# Variants of a minibinder against 3-dehydroquinate dehydratase

A tyrosine carried on a loop is the most distinctive residue of this site on 3-dehydroquinate dehydratase from Proteus mirabilis. Near it lie a β-strand and a largely nonpolar patch that extends onto a helix. All structures here are modelled, and every effect on binding is a prediction drawn from them, not a measurement.

Target sequence: MSENFHILLLNGPNLNLLGTREPETYGHLTLNDIVQSLSADAQALNVKLTHFQSNAEHELINKIHAARGNVDYILINPAAFTHTSVALRDALLGVNIPFIEIHLSNVYSREPFRHHSYLSDIATGVICGLGAEGYRFALQAAVNRLS

Starting minibinder, 73 residues: SGEAPIAADREPEREYDADSEDARKFLRMIFENPNGPLLSVIKMKDEDDGKTVMTIIVRDDDGNIKAYRIRER

Backbone model:
């Protein structure tokens, strides 16, 4: 079991469809492919990685609440909730766990409503436009900050 | 792999002070042009002082990948 740190990966709505929708925008990897690769990276880095994906805002919020006292860092791709959810923002503030915000695509080259994030000003960092490699970068960045 | 992404390790073409007018003009050019050269953004708080470092990855007119860094002071 993890001897050192616990990192929680959260994925928001529709990310369960990765690998089939808009591959020119999101790539061909499924969410399971990303999670399995990231789990291997976490094992090599000697950290515990748990993950959760939901289309329901309250399920993500409840998972964040349950992370208090148990999780050292959050990696989150909030998907659409990036641009709409004060509730998700307040949940992250309330547990006071550092987190990195991830987007597969370059949100700044897309619709104007994607340009604002309710999370980015309070995140440790924001990574967009690197595709699946963004998750791997985020994991390494979190581990570096915990070490 | 444990290697950082190539773009994140790249020596920046230029580094800006976040408070400078040059940084403001650069950021407007990059972010207010949806058909512009922007590929990726990596914005991280510095581990030592907590100040924001932003790495902006672009493809220039010649097709070359360039990195620019914006650092809070």
């Amino acid at each position: 079991m993890s001897e050192n740190f616990h990192i929680l990966l959260l994925n928001g709505p529709n990310l369960n469809l990765l690998g089939t929708r808009e591959p020119e925008t999101y790539g061909h990897l499924t969410l399971n492919d990303i999670v399995q690769s990231l789990s291997a990276d976490a094992q090599a880095l000697n950290v515990k990685l748990t993950h959760f994906q939901s289309n329901a805002e309250h399920e993500l919020i409840n998972k964040i609440h349950a992370a208090r006292g148990n999780v050292d860092y959050i990696l989150i791709n909030p998907a659409a909730f990036t641009h709409t959810s004060v509730a998700l923002r307040d949940a992250l503030l309330g547990v006071n766990i550092p987190f990195i915000e991830i987007h597969l695509s370059n949100v700044y080259s897309r619709e104007p409503f994607r340009h604002h994030s309710y999370l980015s000003d309070i995140a440790t960092g924001v990574i967009c436009g690197l595709g699946a490699e963004g998750y791997r970068f985020a994991l390494q960045a979190a581990v570096n900050r915990l070490s | 792999s444990g290697e950082a992404p190539i773009a994140a390790d790249r020596e920046p073409e230029r580094e800006y002070d976040a408070d400078s007018e040059d940084a403001r003009k650069f950021l407007r050019m990059i972010f207010e042009n949806p058909n512009g050269p922007l590929l990726s953004v990596i914005k991280m708080k510095d581990e030592d002082d907590g100040k924001t470092v932003m790495t902006i990855i672009v493809r220039d007119d010649d097709g070359n990948i360039k990195a620019y860094r914006i650092r809070e002071r």

The binder's second strand pairs with the target, its V41, K43 and K45 forming backbone hydrogen bonds with target C128, V126 and T124, respectively. Between them, binder I42 rests on target I127, L130 and F137, and binder M44 on target I100 and G125. The target's tyrosine, Y108, meets binder F31, L38 and V41. Each round mutates the working design, the best variant so far.

## 1. L39I

L39I, in the binder's second strand, reduces predicted binding and is not kept. The leucine only grazes target N106 and G129, and the mutant cannot be placed reliably, so the contacts leave the loss unexplained.

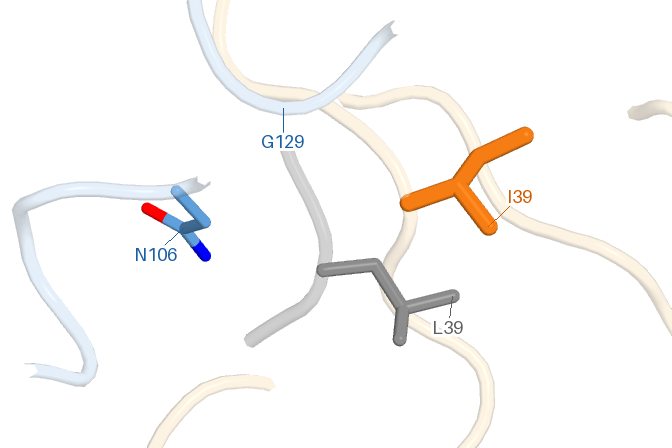
L39I beside target N106 and G129, with the old side chain gray, the new one orange and target residues blue. Only one of the repeated predictions is pictured each time, with dashes for its possible hydrogen bonds; the text goes by what most predictions agree on, which may be fewer bonds.

## 2. K43W

K43W, further along that strand, scores below the working design. The lysine bonds through its backbone to target V126, whereas the mutant has no dependable pose. A bulky, uncharged ring may suit this position poorly, and lysine stays.

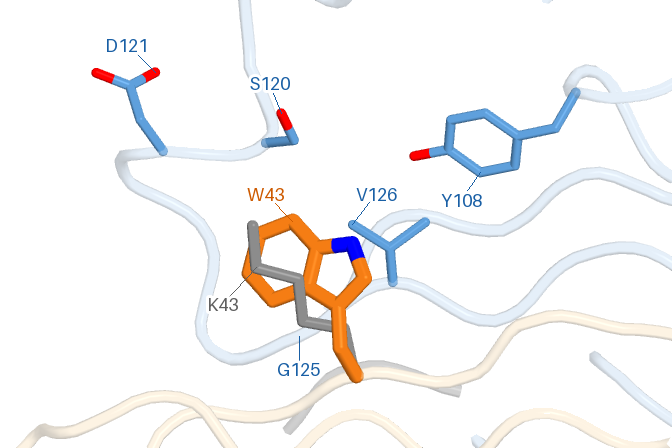
K43W with target Y108, S120, D121, G125 and V126.

## 3. F31M

With F31M, in the binder's second helix, predicted binding is reduced. Phenylalanine lies against target Y108, while the mutant's placement is uncertain. Flexible methionine may offer the tyrosine a less well-defined surface. F31 is retained.

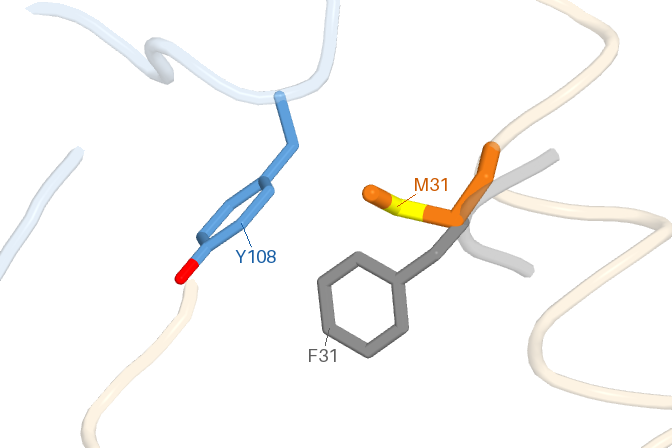
F31M next to target Y108.

## 4. S40G

S40G, in the second strand, improves predicted binding and enters the working design. Serine hydrogen-bonds to the backbone of target G129 and sits against G129 and L130; glycine only brushes this stretch. Binder I57, however, now reaches target L130. Removing the side chain may let the nonpolar surfaces settle together, outweighing the lost bond.

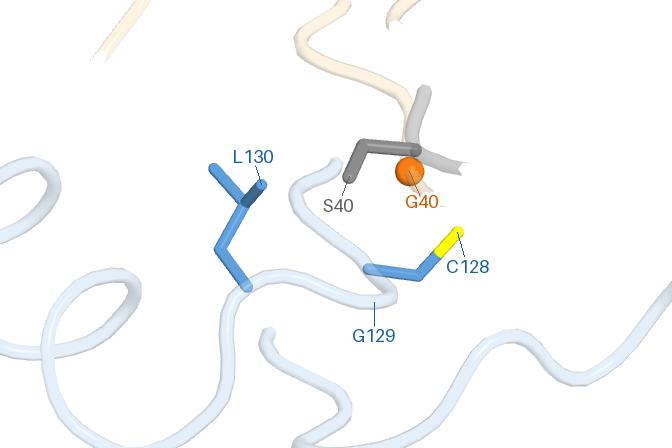
S40G with target C128, G129 and L130.

## 5. P5L

P5L, in the binder's first helix, scores above the working design and is carried forward. Proline touches target L130 in the starting design but has no stable contact by this round. Leucine lies against target E133 and F137. Its longer nonpolar side chain probably helps, as may its greater compatibility with a helix.

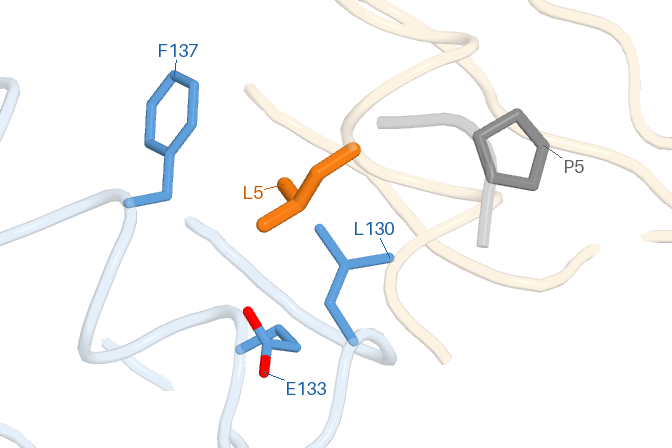
P5L near target L130, E133 and F137, with the old binder laid onto the new pose.

## 6. F31A

Predicted binding is sharply reduced by F31A in the second helix, and the mutation is dropped. Alanine loses the contact with target Y108, and the backbone hydrogen bond from binder L38 to target N106 also disappears. A methyl group seems too short to support this side of the interface.

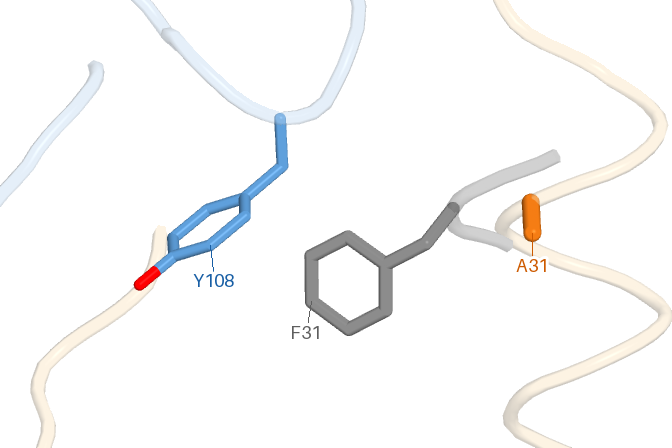
F31A beside target Y108.

## 7. L5R

L5R, in the first helix, scores below the working design, which keeps leucine. Arginine trades packing against target E133 and F137 for a salt bridge with E133, but also approaches the positive charge of target R136. Repulsion and lost packing plausibly cost more than the ion pair returns.

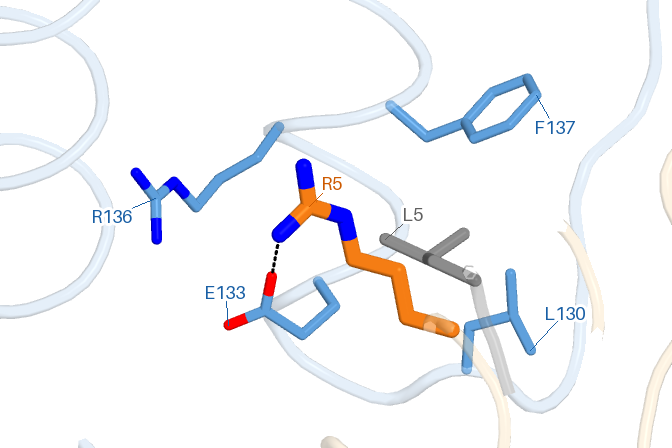
L5R among target L130, E133, R136 and F137.

## 8. I57L

I57L, in the binder's third strand, leaves predicted binding essentially unchanged, so isoleucine stays. Either isomer rests on target L130, suggesting that branching matters little here. Elsewhere, binder M44 gains contact with target F137, while binder L38 loses contact with target Y108.

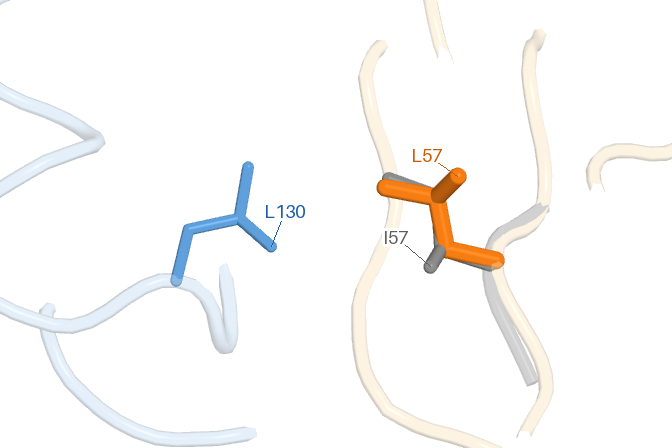
I57L with target L130.

## 9. M44Q

M44Q, in the second strand, greatly reduces predicted binding and is set aside. In the working design, methionine fits against target I100, G125 and R145; the mutant yields no reliable pose. Glutamine has a similar length, but its polar amide probably suits this largely nonpolar spot poorly.

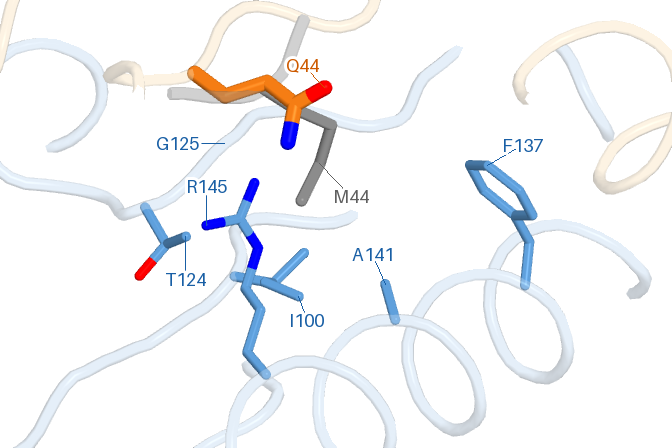
M44Q with target residues including I100, G125 and R145.

## 10. M44Y

At the same position, M44Y scores far below the working design, and methionine remains. No trustworthy pose shows whether tyrosine can reproduce the packing on target I100, G125 and R145. Its rigid ring may be too broad for a space that a flexible chain can occupy.

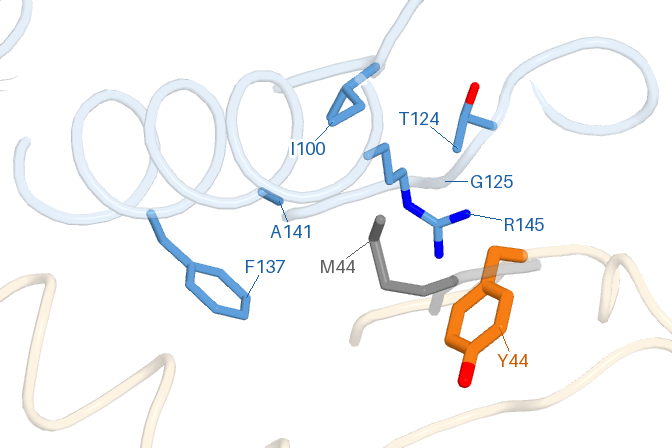
M44Y amid target I100, T124, G125, F137, A141 and R145.

## 11. L39M

Predicted binding is about the same with L39M, in the second strand, and the mutation is not adopted. Both side chains merely skim target N106, C128 and G129, with methionine also grazing L130. Given the loss with isoleucine, the position may disfavor branching next to the backbone.

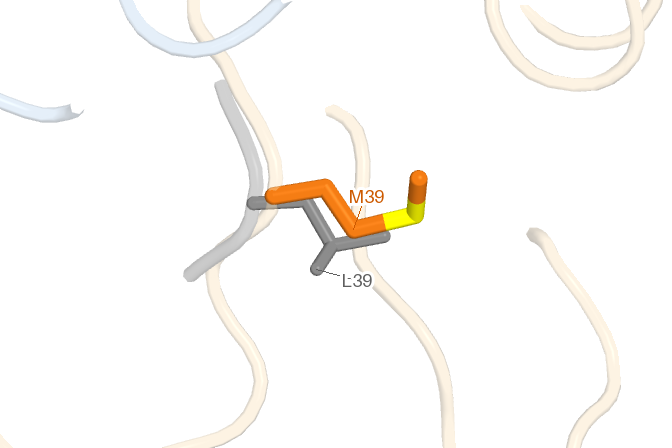
L39M, with no target residue close enough to be drawn.

## 12. K43L

K43L, in the second strand, scores far below the working design and is discarded. Both residues touch target V126 and keep the backbone bond to it, although binder L38 loses its hydrogen bond to target N106. The local contacts do not explain so large a drop. Since tryptophan also fares worse, lysine's charge or flexibility may matter.

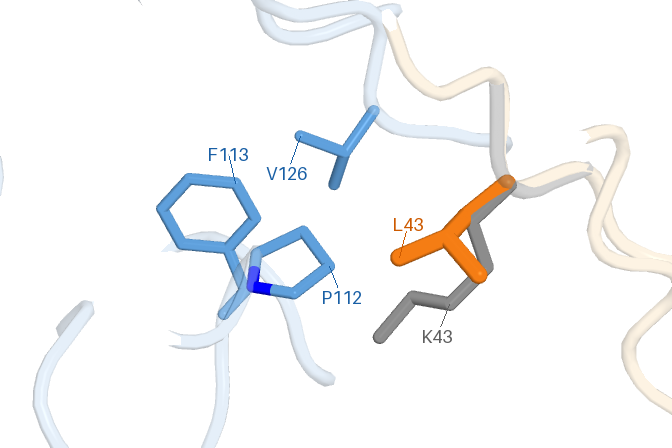
K43L with target P112, F113 and V126.

## 13. M44S

With M44S, in the second strand, predicted binding is strongly reduced, so methionine is kept. The mutant cannot be positioned with confidence, and serine is probably too short and polar to cover target I100, G125 and R145. Together, the replacements here suggest a need for length, flexibility and nonpolar character.

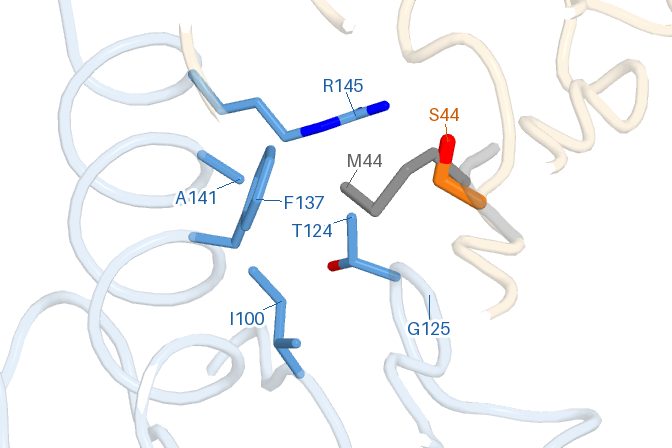
M44S near target residues including I100, G125 and R145.

## 14. L38S

L38S, in the loop before the second strand, reduces predicted binding and is not retained. Leucine lies against target N106 and Y108 and hydrogen-bonds through its backbone to N106, which serine hardly reaches. Binder L5 also loses contact with target E133. The larger side chain may help seat the loop.

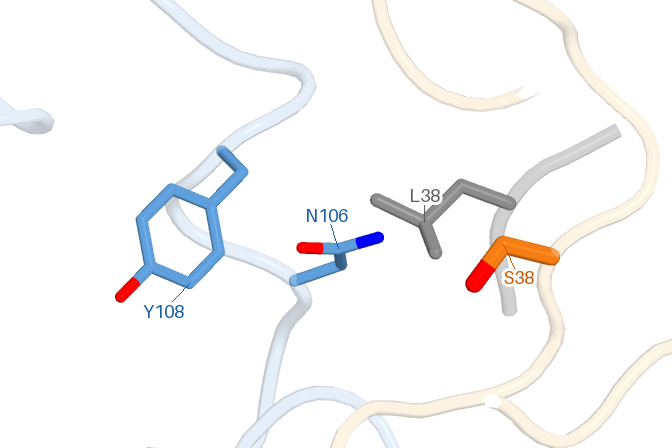
L38S beside target N106 and Y108.

## 15. F31L

F31L, in the second helix, scores about level with the working design, and phenylalanine stays. Leucine still meets target Y108, although binder L38 loses its bond to target N106 and its contact with Y108, and binder M44 parts from target R145. Set against alanine and methionine, this suggests that compact nonpolar bulk matters more than aromaticity.

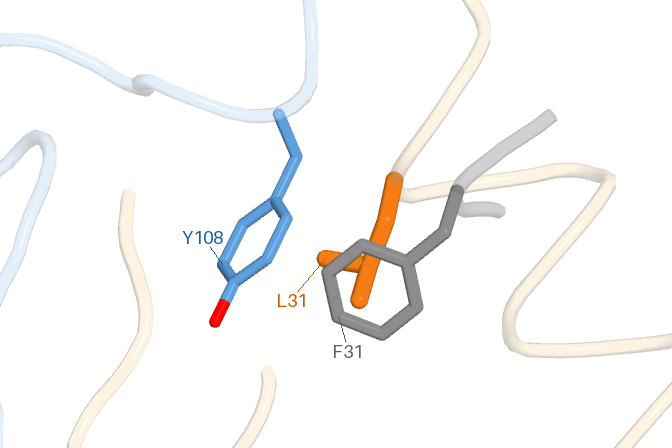
F31L with target Y108.

## 16. G2L

G2L, in the first helix, improves predicted binding and joins the working design. Glycine has no lasting contact, whereas leucine rests on target R136 and F137 and forms a backbone hydrogen bond to target E133. Binder I6 and D9 also come against F137. In exchange, binder L5 leaves target E133, and binder L38 loses its bond and packing with target N106. Fuller coverage of the F137 ring probably outweighs these losses.

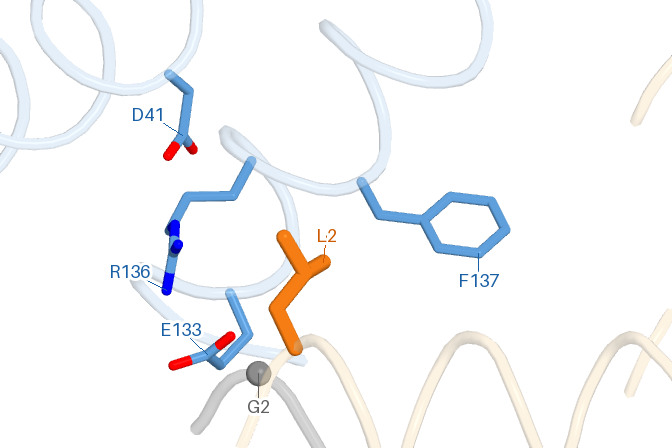
G2L near target D41, E133, R136 and F137, with the old binder laid onto the new pose.

## What the predictions favor

The best design carries G2L, P5L and S40G. It scores far above the start, and its interface is modelled with confidence.

Final sequence: SLEALIAADREPEREYDADSEDARKFLRMIFENPNGPLLGVIKMKDEDDGKTVMTIIVRDDDGNIKAYRIRER

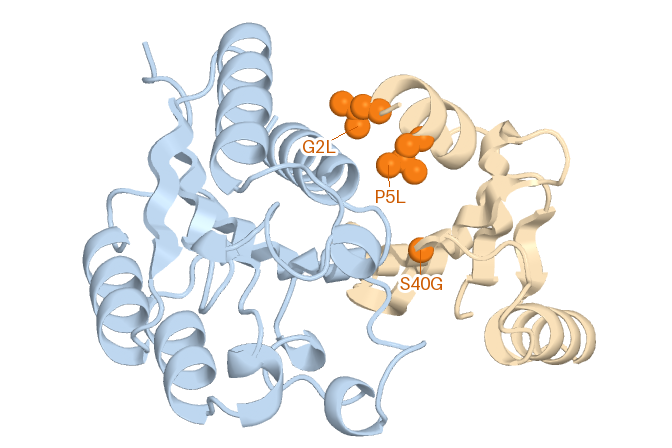
The whole final complex, with the target pale blue, the binder pale orange and side chains that differ from the start as orange spheres.

The predictions favor a binder strand whose positions 41, 43 and 45 pair with the backbone of target C128, V126 and T124. Along it, binder position 44 prefers slender, nonpolar methionine, position 43 lysine over leucine or tryptophan, and position 40 glycine over serine. Binder I42 covers target I127, L130 and F137, and binder K45 bonds to the backbone of target D121 and A123, though neither is varied here.

Around target L130 and F137, the models favor nonpolar side chains: leucine at binder positions 2 and 5, and isoleucine or leucine at 57. On the side of target Y108, they favor phenylalanine or leucine at binder position 31 and leucine over serine at 38, although neither position makes a steady contact in the final model.

The predictions argue most strongly against polar or aromatic replacements for binder M44, leucine at 43 and alanine at 31. They also disfavor methionine at 31, isoleucine at 39 and arginine at 5, where its charge approaches target R136.